A nanobody against the alkaline shock family protein YloU

The nanobody covers a surface of YloU, an alkaline shock family protein from Actinomycetes, that includes one face of a helix, the proline-rich loop after it, short stretches of strand and a helix near the end of the chain.

Target sequence: MSTIDQRHAPVNTEPMRQAFAHEAVVAMEADGDIRALGAAITVALCGHWEHDPPCPLAPHHTAAERFGAKIRLRVLFATDPAAEADVRGRIEGALARTGLNGPDGVTTRWQVHSARPSPVREDEAEHAERLVQA

Starting nanobody: QVQLQESGGGLVQAGGSLRLSCAASGSSIIDNMVTWYRQAPGKQREWVATMFFGVLVKYASSVEGRFTLSRDNAKNTVYLQMNSLKPEDTAVYYCNLWDDIDGYWGQGTQVTVSS

Modelled complex:
């Protein structure tokens, strides 16, 4: 028996994103611009600069906080769970490069000390949900 | 409310230069990605250049070496310096600002390069 029923909506084609976090500790000289870390990560995650926003693989936000010569990073990202490992590998690959050449020839250098998965924190939950729905 | 205002377009002969401006309000250019796109009649929109958080720039291969992004933080403005212009650069140029959730577009500025 075949039925056509409004309650059986068309298959949802939206991405099946979930929220994740990655944390890192990075050494950087005191005059280094900590925005360089977020830029390196965003370049690595977006893959192509020739697409329209947002980043198709993983909408994300990088928070960086300086404590002297160390920077604490948290990358909050939303992606298909099947892509989680790929996204984490790209984040760690970006951090493993030791530096970034900026406009005007200014180079920012750093050294990663640690990087690891982290749970999404309670104070990140609202932002994480917005990234999932981005 | 984030708003972008492009300016600086016009008519210029091949080999000439123009500087486009994208003045932002409601969000900071150094906290976001700021991108220039262009669209010629009958063509798809084309990526030109992106500034990432004020600290990194990337260019499309067709403009690299001729176009330069820069910024003025006090004016919250990104500039596109366009040198050695070619008729193929004729397009409406659009500024886009993208935070981690939403993108915002200006209305565009026309650049016409005569041969």
């Amino acid at each position: 028996m075949s039925t056509i029923d409004q309650r059986h909506a068309p298959v949802n084609t939206e991405p099946m994103r979930q929220a994740f976090a990655h944390e890192a500790v990075v050494a950087m000289e005191a005059d280094g611009d900590i925005r360089a870390l977020g830029a390196a990560i965003t370049v690595a995650l977006c893959g192509h600069w020739e697409h329209d926003p947002p980043c198709p693989l993983a909408p994300h936000h990088t928070a960086a906080e300086r404590f002297g010569a160390k920077i604490r990073l948290r990358v909050l990202f939303a992606t298909d769970p099947a892509a989680e490992a790929d996204v984490r590998g790209r984040i760690e690959g970006a951090l493993a490069r030791t530096g970034l050449n900026g406009p005007d020839g200014v180079t920012t250098r750093w050294q990663v000390h640690s990087a690891r998965p982290s749970p999404v924190r309670e104070d990140e939950a609202e932002h994480a949900e917005r990234l999932v729905q981005a | 409310q984030v708003q972008l205002q492009e300016s600086g377009g016009g008519l210029v002969q091949a080999g000439g230069s123009l500087r486009l401006s994208c003045a932002a309000s409601g969000s900071s250019i150094i906290d976001n990605m700021v991108t220039w796109y262009r669209q010629a009649p009958g063509k798809q929109r084309e990526w030109v250049a992106t500034m990432f958080f004020g600290v990194l720039v990337k260019y499309a291969s067709s403009v690299e070496g001729r176009f330069t992004l820069s910024r003025d933080n006090a004016k919250n403005t990104v500039y596109l310096q366009m040198n050695s212009l070619k008729p193929e650069d004729t397009a409406v140029y659009y500024c886009n600002l993208w935070d981690d959730i939403d993108g915002y577009w200006g209305q565009g500025t026309q650049v016409t390069v005569s041969s």

All structures and changes in binding here come from a model's assessment of each variant's interface, not from measurement. Residues are numbered sequentially along each chain, not by an antibody scheme. Each step mutates the parent sequence, the best design so far.

The first step changes V to L at position 55 in CDR2 and I to Y at position 101 in CDR3. The valine touches target D33 and R35, the isoleucine target R130 and L131. Predicted affinity falls sharply, and both mutations are dropped. L55 adds target A36 and Y101 hydrogen-bonds to target H127, but binder D100 loses its own bond to H127. The tyrosine may displace its neighbour, though either mutation could be responsible.

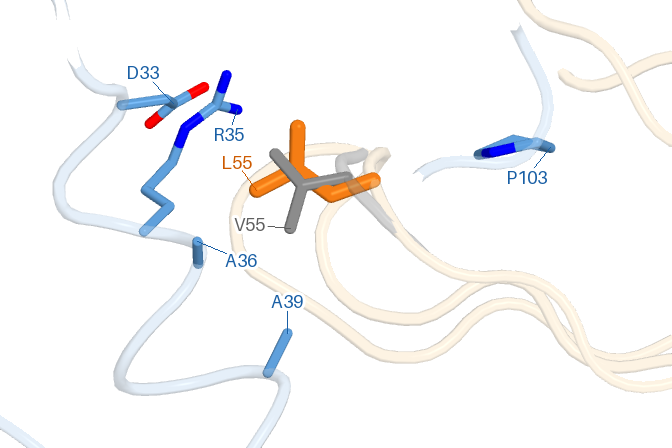
V to L at position 55 near target D33, R35 and A36, with the old side chain gray, the new one orange and target residues blue. Each close-up shows one of several predicted models, with close polar atoms joined by dashes; only those that persist from model to model count as bonds in the text.

Next comes I to L at position 30, a CDR1 residue resting against target R35. Predicted binding is essentially unchanged, so the parent sequence stays. Leucine meets the same arginine, suggesting that either isomer serves here.

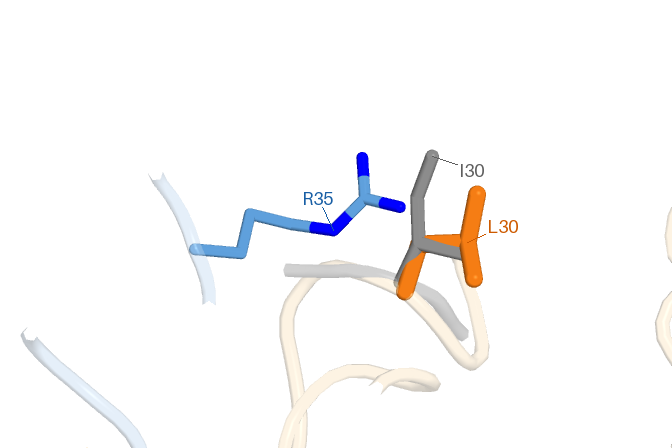
I to L at position 30, beside target R35.

Two CDR2 mutations follow, F to W at position 53 and L to V at position 56. The phenylalanine lies over target R35, G38 and A39, and the leucine against target A39, V43 and L100. The modelled interaction gets much weaker, and the pair is discarded. The nanobody can no longer be placed reliably, so contacts cannot explain the loss.

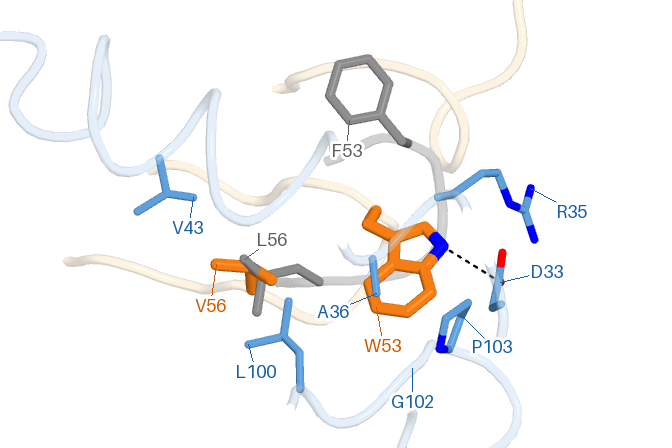
F to W at position 53 and L to V at position 56, with target R35, V43 and L100.

The mutation F to I at position 52 replaces a CDR2 ring that touches target A39, T42, V43 and W49. Predicted affinity rises, and I52 enters the parent sequence. Isoleucine keeps all these partners except V43. A smaller side chain that branches near the backbone may fit more comfortably between helix and loop.

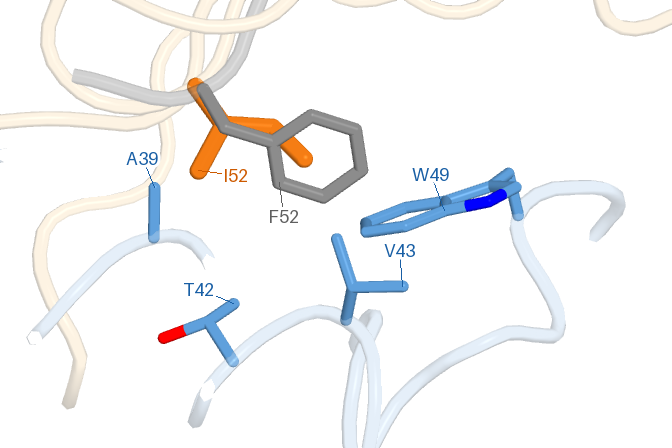
F to I at position 52, among target A39, T42, V43 and W49.

The next step combines F to G at position 53 with W to L at position 98. F53 now spans target R35, G38, A39 and T42, while W98 in CDR3 rests on target P53 and P54. Predicted binding is greatly reduced, and neither mutation is kept. G53 retains only a backbone hydrogen bond to target R35, and L98 reaches only P54. Aromatic rings cover small residues and prolines well, so lost packing is a likely cause.

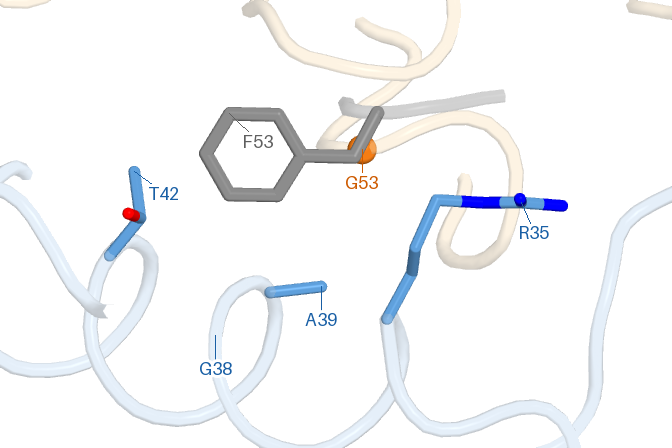
F to G at position 53, over target R35, G38, A39 and T42.

I to V at position 30, beside target R35, is paired with I to F at position 101, beside target R130 and L131. This is predicted to impair binding, and both isoleucines remain. V30 gains a backbone hydrogen bond to R35 and F101 reaches target H127, but binder F53 loses its backbone bond to R35 and binder D100 leaves L131. These losses may outweigh the gains.

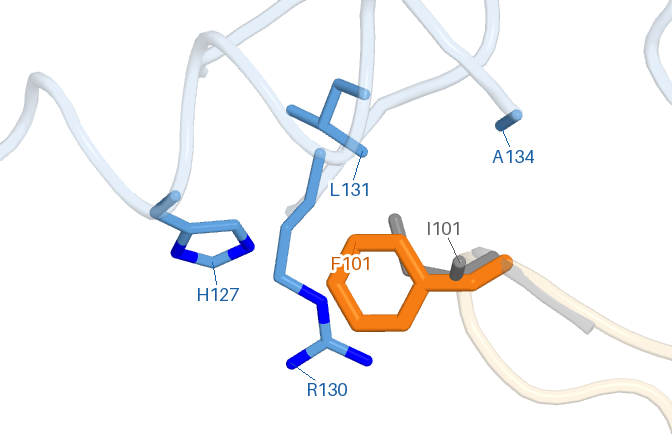
I to F at position 101, with target H127, R130 and L131.

The same sites, facing the same target residues, then receive I to R at position 30 and I to K at position 101. Predicted affinity falls steeply, leaving the parent sequence as it was. R30 puts positive charge close to target R35, and K101 makes no lasting contact. Repulsion from the target's arginines plausibly contributes, despite a new salt bridge from binder D31 to R35.

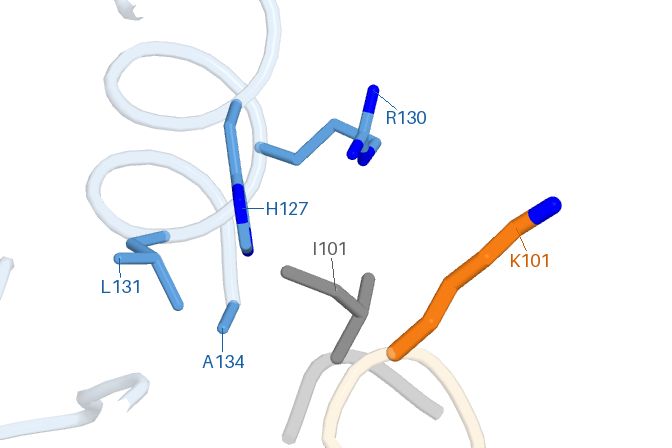
I to K at position 101, with target R130 and L131.

Another step makes L to H at position 56 and D to N at position 102. By now the leucine touches only target L100, and the CDR3 aspartate has no stable partner on the target. The modelled interaction gets stronger, and both mutations are carried forward. H56 stays against L100 and hydrogen-bonds to the backbone of target N101, while N102 remains unengaged. The new bond is a plausible cause, but removing the charge at position 102 may also matter.

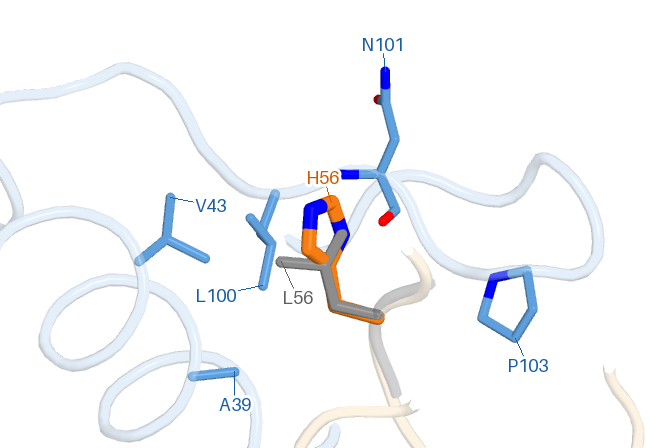
L to H at position 56, near target L100 and N101.

T to V at position 50 and K to N at position 58 alter CDR2 residues that both lean on target W49. Predicted binding stays about level, and the pair is not adopted. V50 holds the contact while N58 only grazes the ring, suggesting that neither the threonine hydroxyl nor the lysine charge is essential.

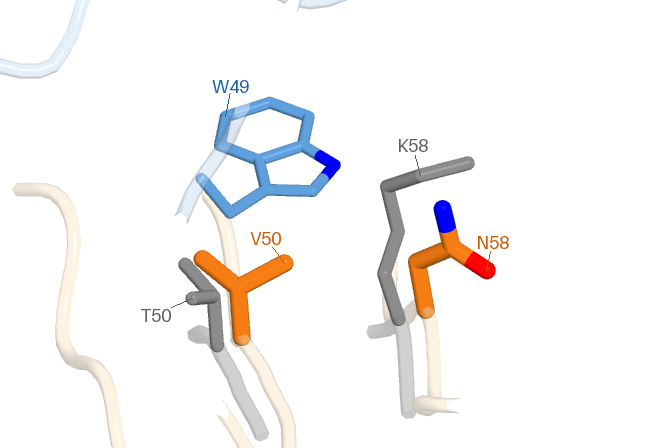
T to V at position 50 and K to N at position 58, around target W49.

I to W at position 101 changes a residue that currently touches target R130. The result is a large fall in predicted affinity, and isoleucine stays. Tryptophan also meets R130, but binder D100 loses contact with target L131, so the bulky ring may disturb the CDR3 loop.

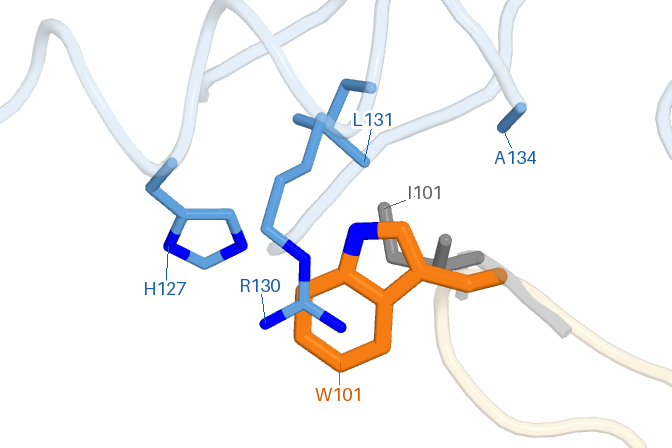
I to W at position 101, with target H127, R130 and L131.

In CDR2, G to D at position 54 accompanies H to R at position 56. The glycine just brushes target P103, and the histidine engages target L100 and N101. Together they are predicted to impair binding severely and are set aside. No dependable arrangement of the complex emerges, which leaves the cause open.

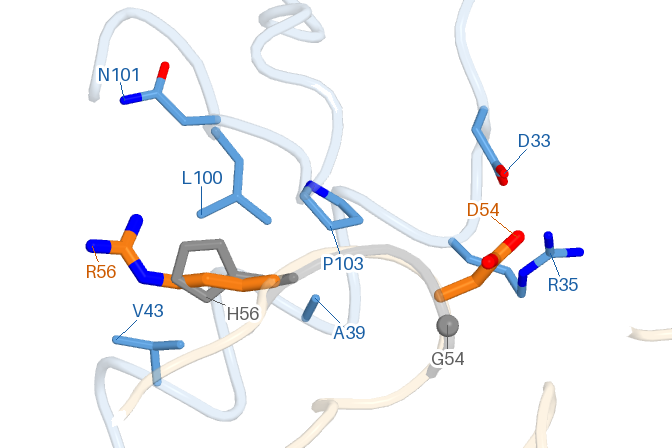
G to D at position 54 and H to R at position 56, laid onto the earlier design's pose near target L100, N101 and P103.

W to Y at position 98 exchanges the ring lying on target P53 and P54. Predicted affinity hardly moves, and the parent sequence keeps tryptophan. Tyrosine covers both prolines, so a smaller aromatic face appears sufficient.

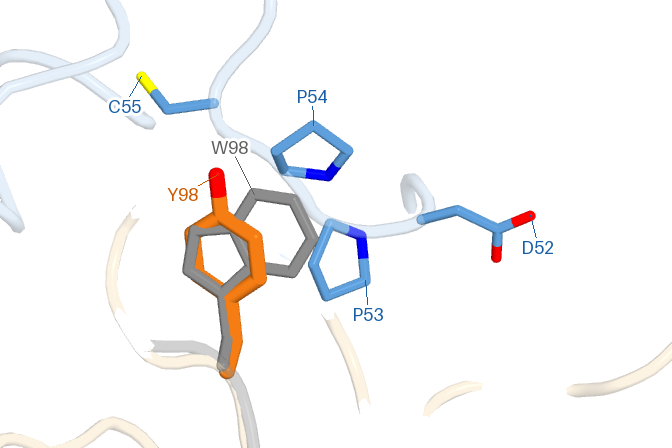
W to Y at position 98, against target P53 and P54.

F to L at position 53 is then combined with D to L at position 100. F53 covers the target helix between R35 and T42, while D100 hydrogen-bonds to target H61 and H127 and touches L131. The modelled interaction gets far weaker, and both mutations are rejected. Binder L53 reaches only target G38 and A39, and binder L100 only target H60. Leucine cannot supply the aspartate's hydrogen bonds or the ring's breadth, and either loss could matter.

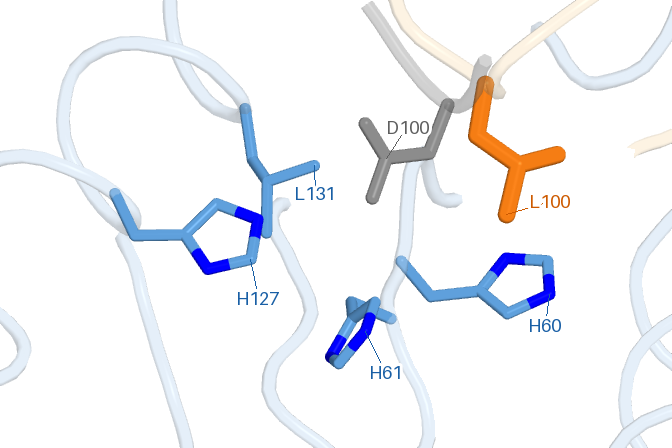
D to L at position 100, with target H60, H61, H127 and L131.

V to H at position 55 puts a polar ring where valine touches target D33 and R35. Predicted binding is sharply reduced, so valine is retained. Histidine leaves R35, touches target D33, A36, L100 and G102, and hydrogen-bonds to target T108. These broader contacts do not explain the result, a reminder that touching more need not mean fitting better.

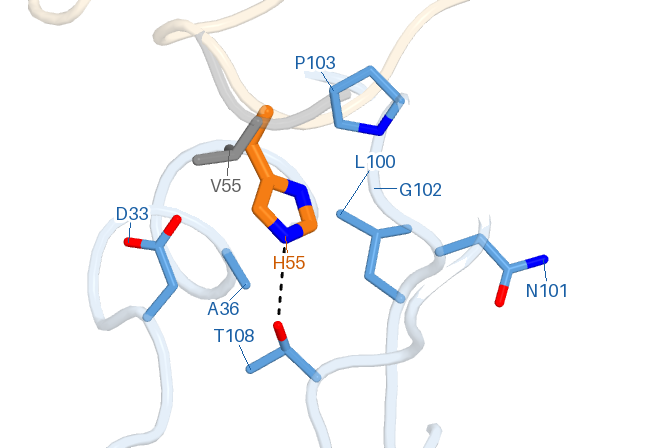
V to H at position 55, among target D33, A36, L100, G102 and T108.

I to L at position 101 moves the branch point of the side chain next to target R130. Predicted affinity falls, and the mutation is dropped. Leucine touches both R130 and L131, so no lost contact accounts for this. Taken with the earlier substitutions, it suggests a preference for isoleucine's particular shape.

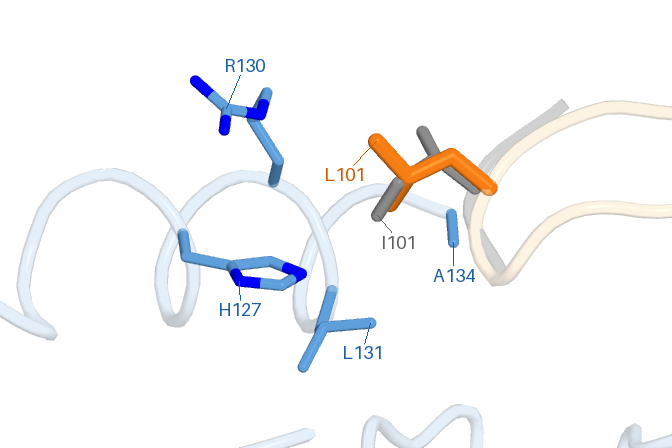
I to L at position 101, beside target R130 and L131.

I to L at position 30 returns, now with W to R at position 98. The isoleucine touches target R35 and the tryptophan target P53 and P54. This pair is predicted to improve binding and joins the parent sequence. L30 keeps its contact, while R98 lies along target W49 and P53 and hydrogen-bonds to the backbone of target H51. Binder R45 gains a salt bridge to target D52, although binder D100 now touches target H61 without a hydrogen bond. Because L30 made little difference in an earlier background, arginine is the likelier contributor, perhaps because a long, positive hydrogen-bond donor suits this acidic loop.

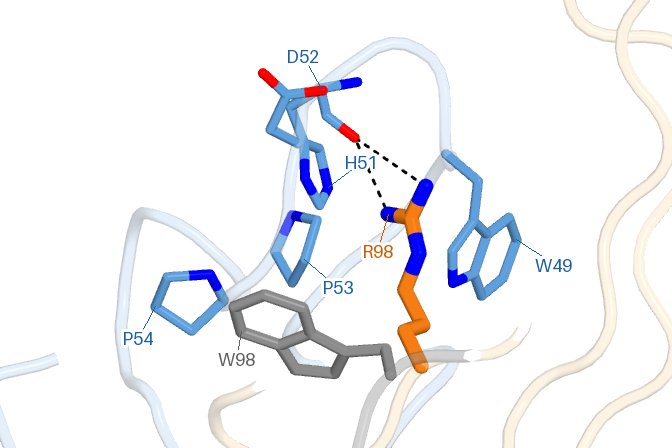
W to R at position 98, with target W49, H51, D52 and P53.

T to F at position 50 and I to L at position 52 both affect contacts with target W49, and I52 also touches target A39 and T42. The modelled interaction gets much weaker, and neither is kept. F50 meets W49, but binder L52 and K58 lose it, and the salt bridge from binder R45 disappears. The added ring may crowd its neighbours, though the leucine could also be responsible.

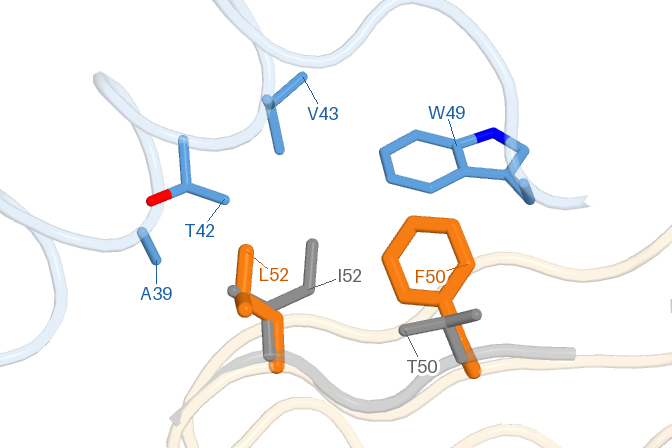
T to F at position 50 and I to L at position 52, with target A39, T42 and W49.

The best design carries L30, I52, H56, R98 and N102, and its predicted binding is greatly improved over the start.

Final nanobody: QVQLQESGGGLVQAGGSLRLSCAASGSSILDNMVTWYRQAPGKQREWVATMIFGVHVKYASSVEGRFTLSRDNAKNTVYLQMNSLKPEDTAVYYCNLRDDINGYWGQGTQVTVSS

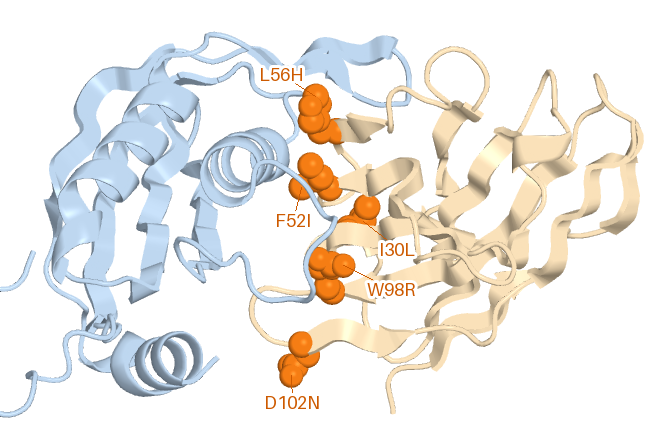
The final complex, with the target pale blue, the binder pale orange and the side chains that differ from the start as orange spheres.

The predictions favor hydrophobic cover for the target helix from R35 to T42: isoleucine at binder position 52, phenylalanine at 53, valine at 55, and leucine or isoleucine at 30. Around it, they favor side chains that both pack and hydrogen-bond to the target's backbone, histidine at 56 and arginine at 98, though each arrived with a second mutation. Against target H127, R130 and L131, they favor aspartate at binder position 100 and isoleucine at 101.

They argue against histidine at 55 and against replacing I101, even with leucine. On the less certain evidence of paired mutations, they also discourage positive charge beside target R35 and R130, a bulky ring at binder position 50, and giving up binder F53 or D100.